# A nanobody against the helices and tail of CMK57_03445

A phenylalanine closes the target chain, at the tip of a loop rich in proline and glycine. The target was the nucleoid-associated protein CMK57_03445 from Pseudomonadota, and the binder was a nanobody. Nothing was measured: every structure and outcome described here is a computed prediction.

Target sequence: MIKGKLGNMMKQAQKMQQDLKRIQDELATLEVVGEASGGKVKVTLTCNNIMEKVWIDPSMFTGQKEDLELLQDLLKLAINDGLQKAKQLSDSRMESVTSGISLPPGF

Starting nanobody: QVQLQESGGGLVEAGGSLRLSCLGSGLTFLIIREGWFRQAPGKEREFVASINGITGRTNYADSVKGRFTISRDNAKNTVYLQMSSLKPEDTAVYYCAGLLITSDIVWGQGTQVTVSS

Both chains are numbered sequentially, without an antibody numbering scheme. The site joined the target's tail, ending in Phe107, to an N-terminal helix bearing Met9 and Met16 and a C-terminal helix bearing Asp91 and Glu95. In each trial, a script made changes to the best design so far, called the template.

## Between the helices and the tail

Following Thr28Leu/Asn52Ser/Ile101Val, predicted binding was enhanced, and this variant became the template. In CDR3, the shorter Val101 stayed against target Gln12 and Met16 and added Ala13, giving up a backbone hydrogen bond to Gln12 and contact with the target's own Ile101. In CDR2, Ser52 preserved the hydrogen bond to target Glu95, and binder Thr55 formed another. Position 28 had no lasting contact before or after. The smaller side chains may have allowed closer seating, although no change was tested alone.

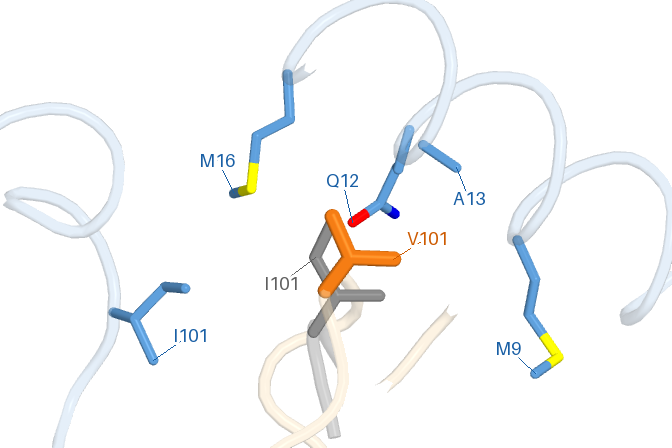
Ile101Val beside target Gln12, Ala13 and Met16, with the old side chain gray, the new one orange and target residues blue. Each close-up shows one of several predicted models, with close polar atoms joined by dashes; the text goes by what most predictions agree on, which may be fewer bonds.

With Leu27Phe/Ser50Gly, the binder was expected to bind about as tightly, and the template stayed. Phe27 in CDR1 rested on target Leu6, which leucine had only grazed, while Gly50 in CDR2 lost the serine's contact with target Phe107. Gain and loss may have cancelled, or both may have been small.

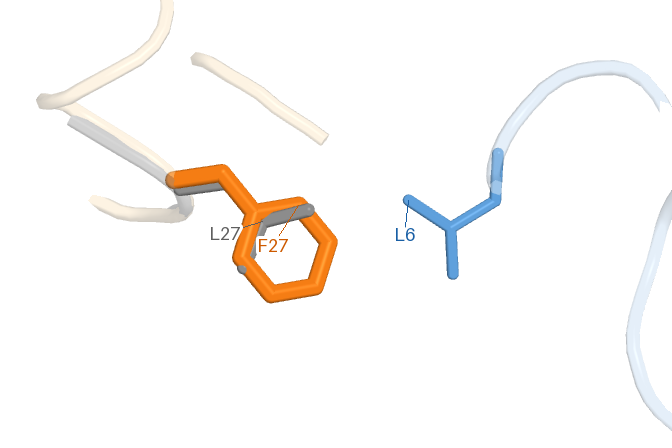
Leu27Phe beside target Leu6.

Arg33Val/Thr55Met/Leu99Ile probably made a far worse binder and was discarded. No reliable complex emerged. In the template, Arg33 of CDR1 formed a salt bridge with target Glu95, lay against Phe107 and hydrogen-bonded to its backbone. Binder Thr55 also bonded to Glu95, and Leu99 of CDR3 lined the tail. Valine and methionine cannot supply those polar bonds, a plausible cause of the loss.

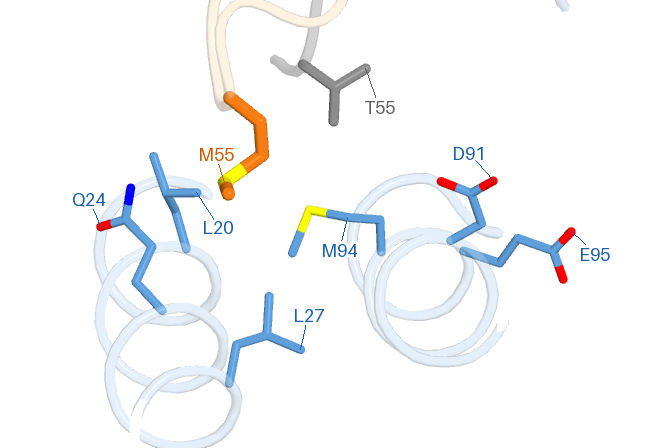
Thr55Met near target Asp91, Met94 and Glu95.

## The methionine-rich surface

What Thr102Asn/Ser103Gly did, in the model, was strengthen binding, and both changes entered the template. Asn102 lay on target Met9 as threonine had, and position 103 still only brushed target Ile101. The gains came nearby in CDR3: Leu100 and Val101 reached target Met9, and Asp104 formed a salt bridge with target Lys5, although binder Phe29 left Met10. Glycine permits backbone angles unfavorable to other residues, so the loop may have settled differently.

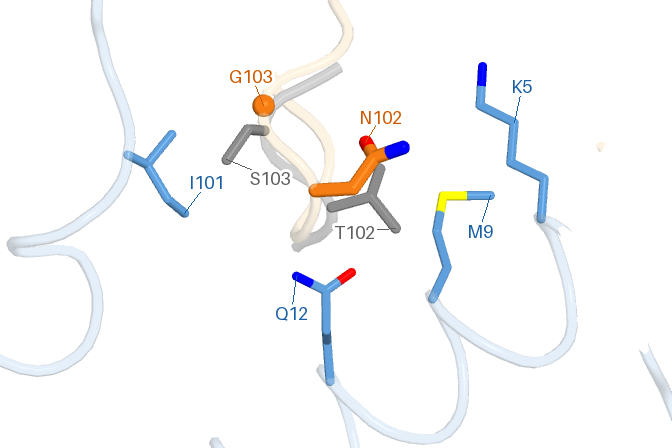
Thr102Asn/Ser103Gly near target Lys5, Met9, Gln12 and Ile101.

Against this new template, Ile32Glu/Ser50Tyr was predicted to be far worse. Ile32 of CDR1 had covered target Met16 and Thr98; glutamate touched Thr98 and Ile101 instead, bringing charge to a largely nonpolar patch. Tyr50 still met target Phe107, but binder Phe47 no longer did, and binder Arg33 and Ser52 lost their bonds to Glu95. Misplaced charge, crowding by tyrosine, or both could have been responsible.

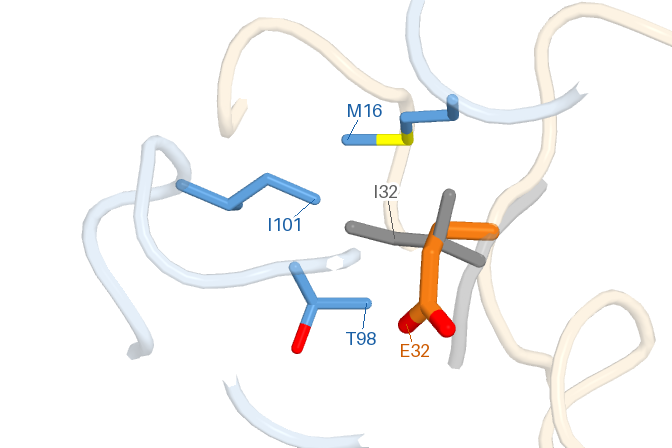
Ile32Glu among target Met16, Thr98 and Ile101.

Following Glu34Trp/Ile54Gly/Gly103Met, predicted binding fell sharply, and the model could not place the nanobody with confidence. Glycine removed the CDR2 side chain that had covered target Leu20 and Met94. Tryptophan added bulk at a CDR1 position just reaching target Phe107, and methionine would have restricted CDR3. Any of these could have mattered.

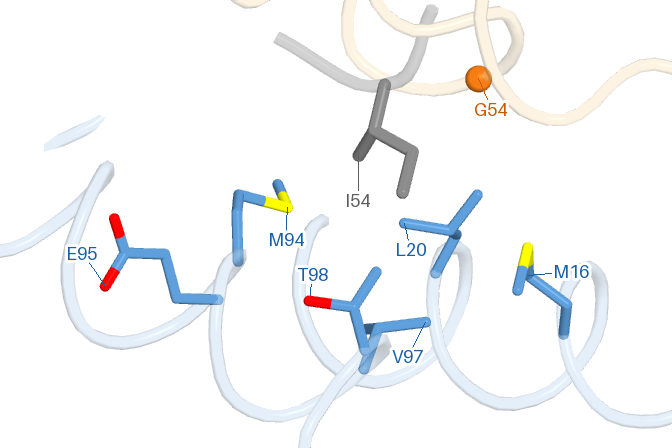
Ile54Gly near target Met16, Leu20, Met94 and Val97.

With Leu27Asp/Ile54Ser, the binder was expected to bind far less tightly, again without a dependable pose. Binder Leu27 had by now settled on target Leu6, and Ile54 lay on target Leu20 and Met94. Both changes offered small polar groups to oily surfaces, probably forfeiting the benefit of shielding them from water.

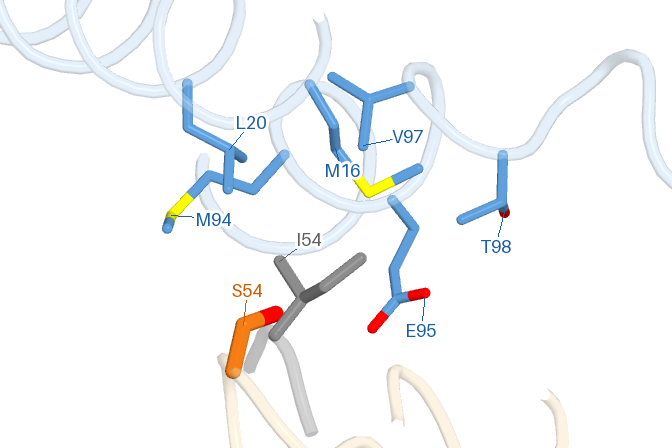
Ile54Ser, laid onto the template's pose, near target Leu20 and Met94.

## CDR1 and the polar contacts

Arg33Tyr/Asp104Pro was probably a much weaker binder. Tyr33 hydrogen-bonded to target Glu95 and lay against Leu103 and Phe107, but lacked the arginine's charge and its bond to the Phe107 backbone. Pro104 gave up the salt bridge with target Lys5, and binder Asn59 lost its bond to the backbone of Gly106. Added nonpolar contact apparently could not replace these polar links.

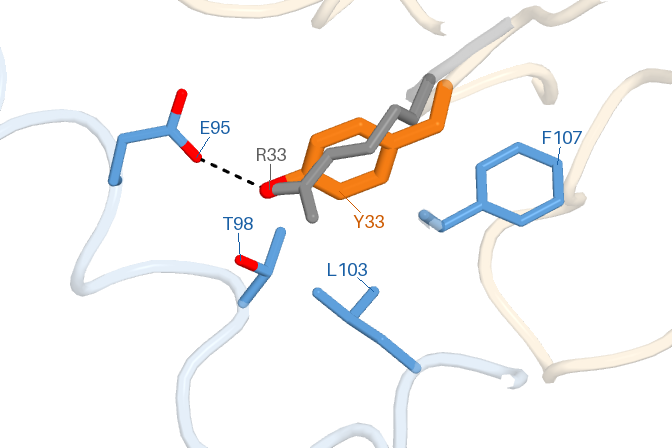
Arg33Tyr beside target Glu95, Leu103 and Phe107.

What Leu30Phe/Glu34Ile did was greatly reduce predicted binding, leaving no trustworthy arrangement of the chains. Leu30 of CDR1 had rested on target Met9, where a rigid ring might fit less well. Binder Glu34 had scarcely reached the target, so any effect there may have come through the nanobody's own structure.

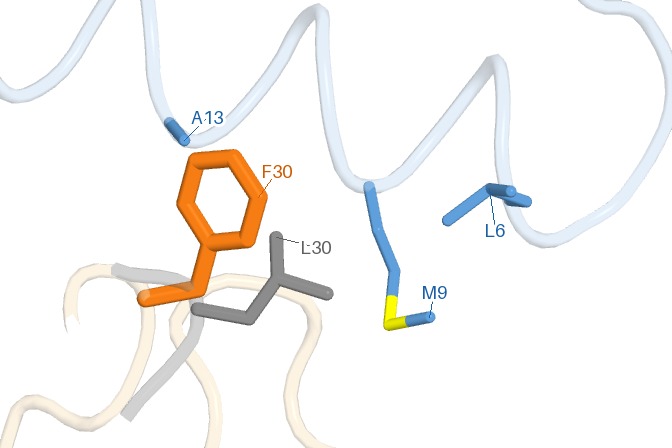
Leu30Phe, laid onto the template's pose, near target Leu6, Met9 and Ala13.

Compared with the template, Asn59Ser/Asn102Ser/Gly103Arg was computed to be worse. The shorter Ser59 in CDR2 lost the hydrogen bond to the backbone of target Gly106, while Ser102 stayed on target Met9. Arg103 lay against target Ile101 and bonded to the Gly100 backbone, but binder Arg33 lost its salt bridge and Ile54 left target Leu20. The new contacts seem to have come at the expense of established ones.

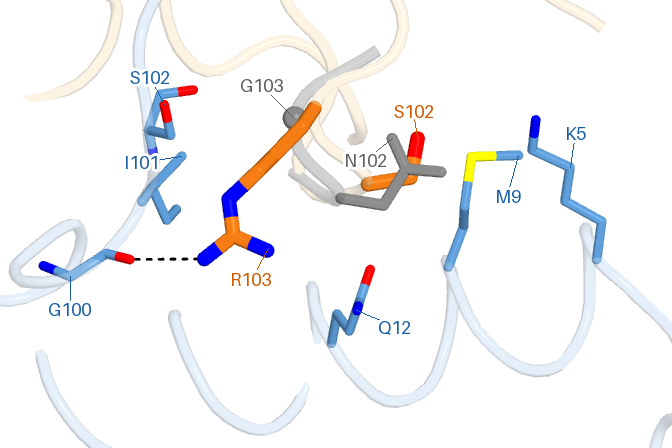
Asn102Ser/Gly103Arg near target Met9, Gly100 and Ile101.

Following Leu30Trp/Glu34Lys/Gly103Ser, predicted binding was greatly reduced. Trp30 spread from target Met9 onto Leu6 and Met10, and the restored Ser103 bonded to the backbone of target Ser102. Lys34 remained marginal, and binder Ile105 left target Phe107. These contacts explained little of so large a drop; the charge reversal at 34 or a stiffer CDR3 may have contributed.

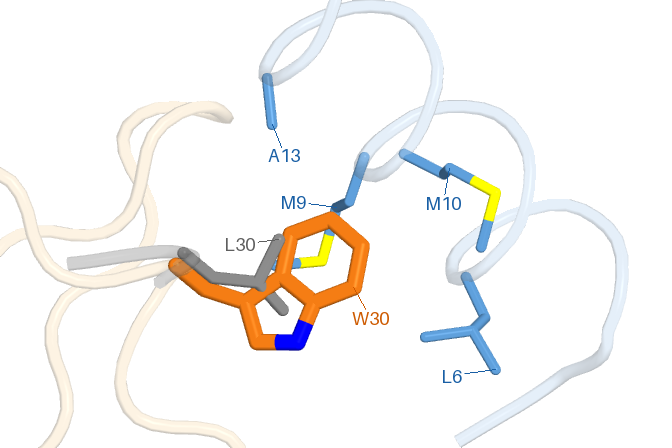
Leu30Trp beside target Leu6, Met9, Met10 and Ala13.

With Ile32Glu/Arg33His/Glu34Asp, much weaker binding was expected. Glu32 kept target Met16 but exchanged Thr98 for a hydrogen bond to Ser99, and Asp34 stayed at the fringe. His33, short and mostly uncharged, touched target Leu103 and Phe107 without the arginine's polar bonds. Binder Arg57 paired with target Glu95 instead, while Ser52 let go of it. A salt bridge from elsewhere was apparently not enough to offset the altered CDR1.

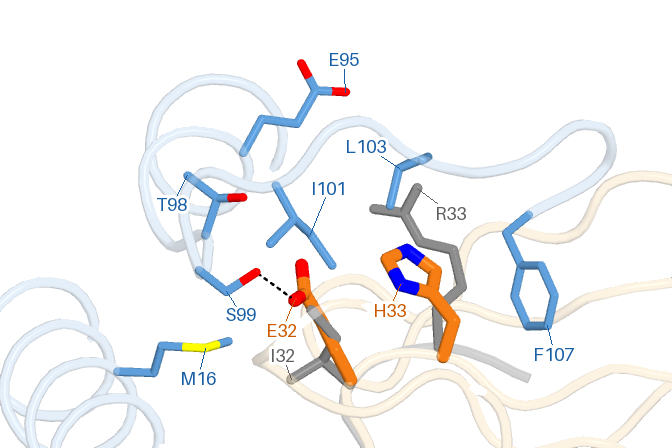
Ile32Glu/Arg33His near target Met16, Glu95, Ser99 and Phe107.

Ser52Thr/Asp104Ser probably gave a far poorer binder, conservative though the changes looked. Thr52 kept a hydroxyl but no longer bonded to target Glu95, perhaps because its branching methyl turned the group aside. Ser104 lost the salt bridge to target Lys5, as proline had. The variant thus gave up a polar link to each helix.

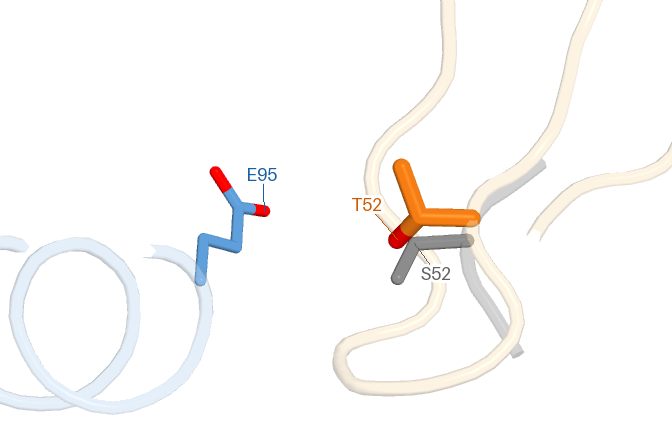
Ser52Thr beside target Glu95.

## Around target Met94 and Phe107

What Ile54Phe/Arg57His did, by prediction, was weaken binding. Phe54 kept target Leu20 and added Met16, Val97 and Thr98, but left Met94. His57, also in CDR2, lost the arginine's contact with target Asp91. The decline was milder than in variants carrying glycine or serine at 54, consistent with a preference for nonpolar bulk there. Losing a positive charge beside the acidic helix may have outweighed the wider coverage.

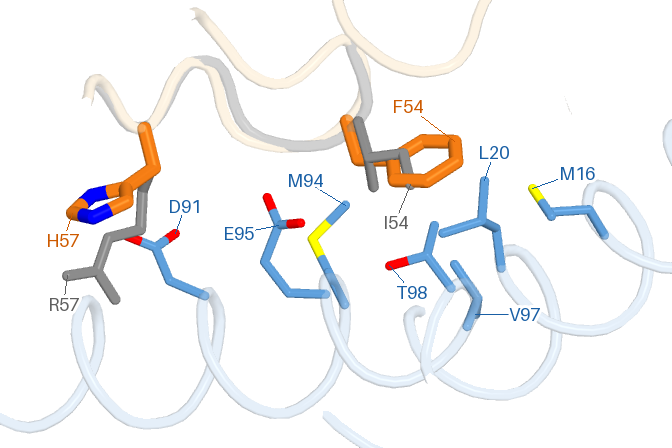
Ile54Phe/Arg57His near target Leu20, Asp91, Met94 and Glu95.

Relative to the template, Gly35Leu/Leu99Met/Leu100Val was predicted to be far worse, with no convincing complex. Binder Leu99 had fitted against target Ile101, Leu103 and Phe107, and Leu100 against Met9. Their replacements remained nonpolar but differed in shape. Leucine at 35 in CDR1 also added bulk near target Phe107, where there may have been little room.

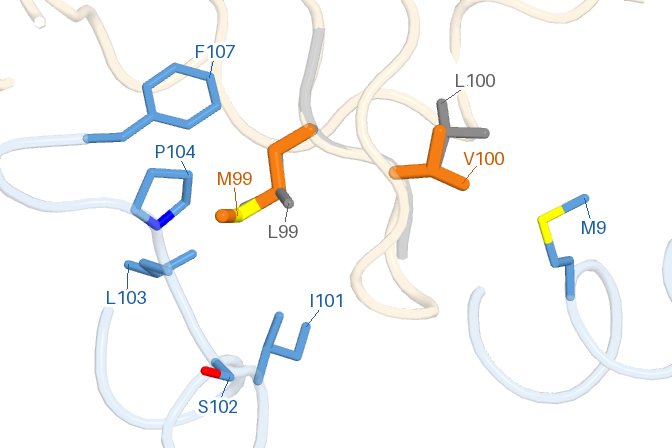
Leu99Met/Leu100Val, laid onto the template's pose, near target Met9, Ile101, Leu103 and Phe107.

Following Ile32Phe/Ala97Gly, predicted binding was essentially unaltered, and the template was retained. Phe32 kept target Met16 and Thr98 and extended to Ile101 and Leu103, while position 97 in CDR3 stayed at the edge of target Phe107. Beside the glutamate variants, this suggested that position 32 depended more on nonpolar character than on exact size.

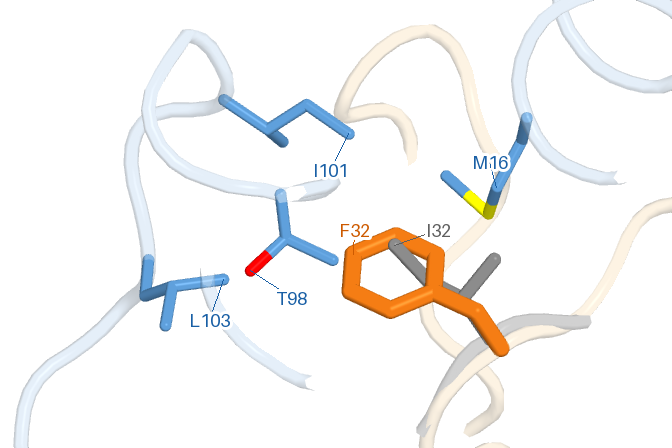
Ile32Phe among target Met16, Thr98, Ile101 and Leu103.

With Ser50Leu/Thr55His/Leu100Ser, the binder was expected to bind much less tightly. His55 still bonded to target Glu95 and reached Met94, but Ser100 nearly lost target Met9. Leu50 touched target Phe107, while binder Phe47 lost that residue and Ser52 lost its bond to Glu95. The same losses had accompanied Tyr50, suggesting that bulk at 50 disturbed the seating of the tail.

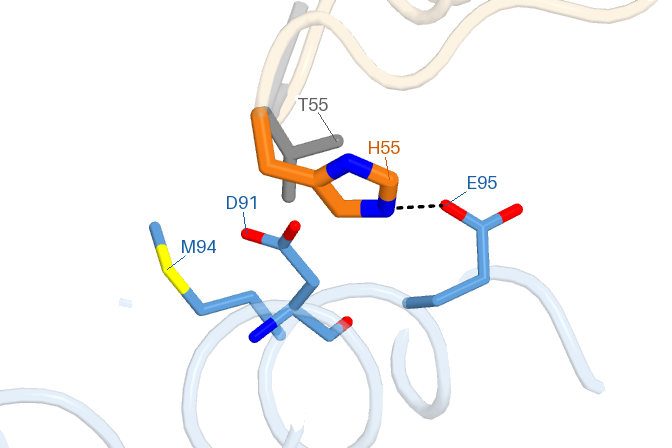
Thr55His beside target Asp91, Met94 and Glu95.

## The assembled interface

The best design carried Thr28Leu/Asn52Ser/Ile101Val/Thr102Asn/Ser103Gly. It was predicted to bind far better than the starting nanobody, with moderate confidence in the modelled interface.

Final nanobody: QVQLQESGGGLVEAGGSLRLSCLGSGLLFLIIREGWFRQAPGKEREFVASISGITGRTNYADSVKGRFTISRDNAKNTVYLQMSSLKPEDTAVYYCAGLLVNGDIVWGQGTQVTVSS

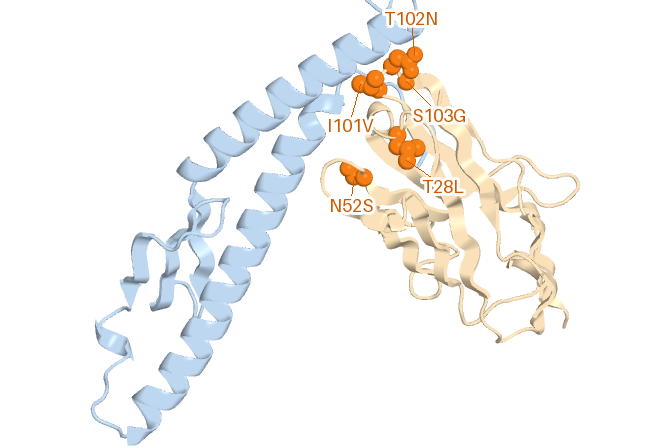
The final complex, with the target pale blue, the binder pale orange and side chains that differ from the start shown as orange spheres.

Because changes always came in groups, the preferences of single positions remained inferences. At the target's tail, the predictions favored enclosing Phe107 with binder Arg33, Leu99, Ile105 and the framework residues Phe37 and Phe47, while Asn59 bonded to the Gly106 backbone. They favored a small side chain at binder position 50.

On the target's charged residues, they favored binder Arg33 and the small hydroxyl side chains of Ser52 and Thr55 at Glu95, Arg57 beside Asp91, and Asp104 opposite Lys5. Over the methionine-rich surface, they favored nonpolar binder side chains: leucine at 30 and 100, valine at 101, isoleucine at 54, and either an aliphatic or an aromatic residue at 27 and 32. Asn102 and Gly103 together suited CDR3.

The predictions disfavored variants with acidic residues at binder positions 27 or 32, small residues at 54, rings at 30, or bulk at 35 or 50. The same held for every replacement tried at Arg33, Glu34 or Asp104, and for giving up Gly103. Wider contact brought no predicted gain when the polar links to target Glu95 or Lys5 were lost.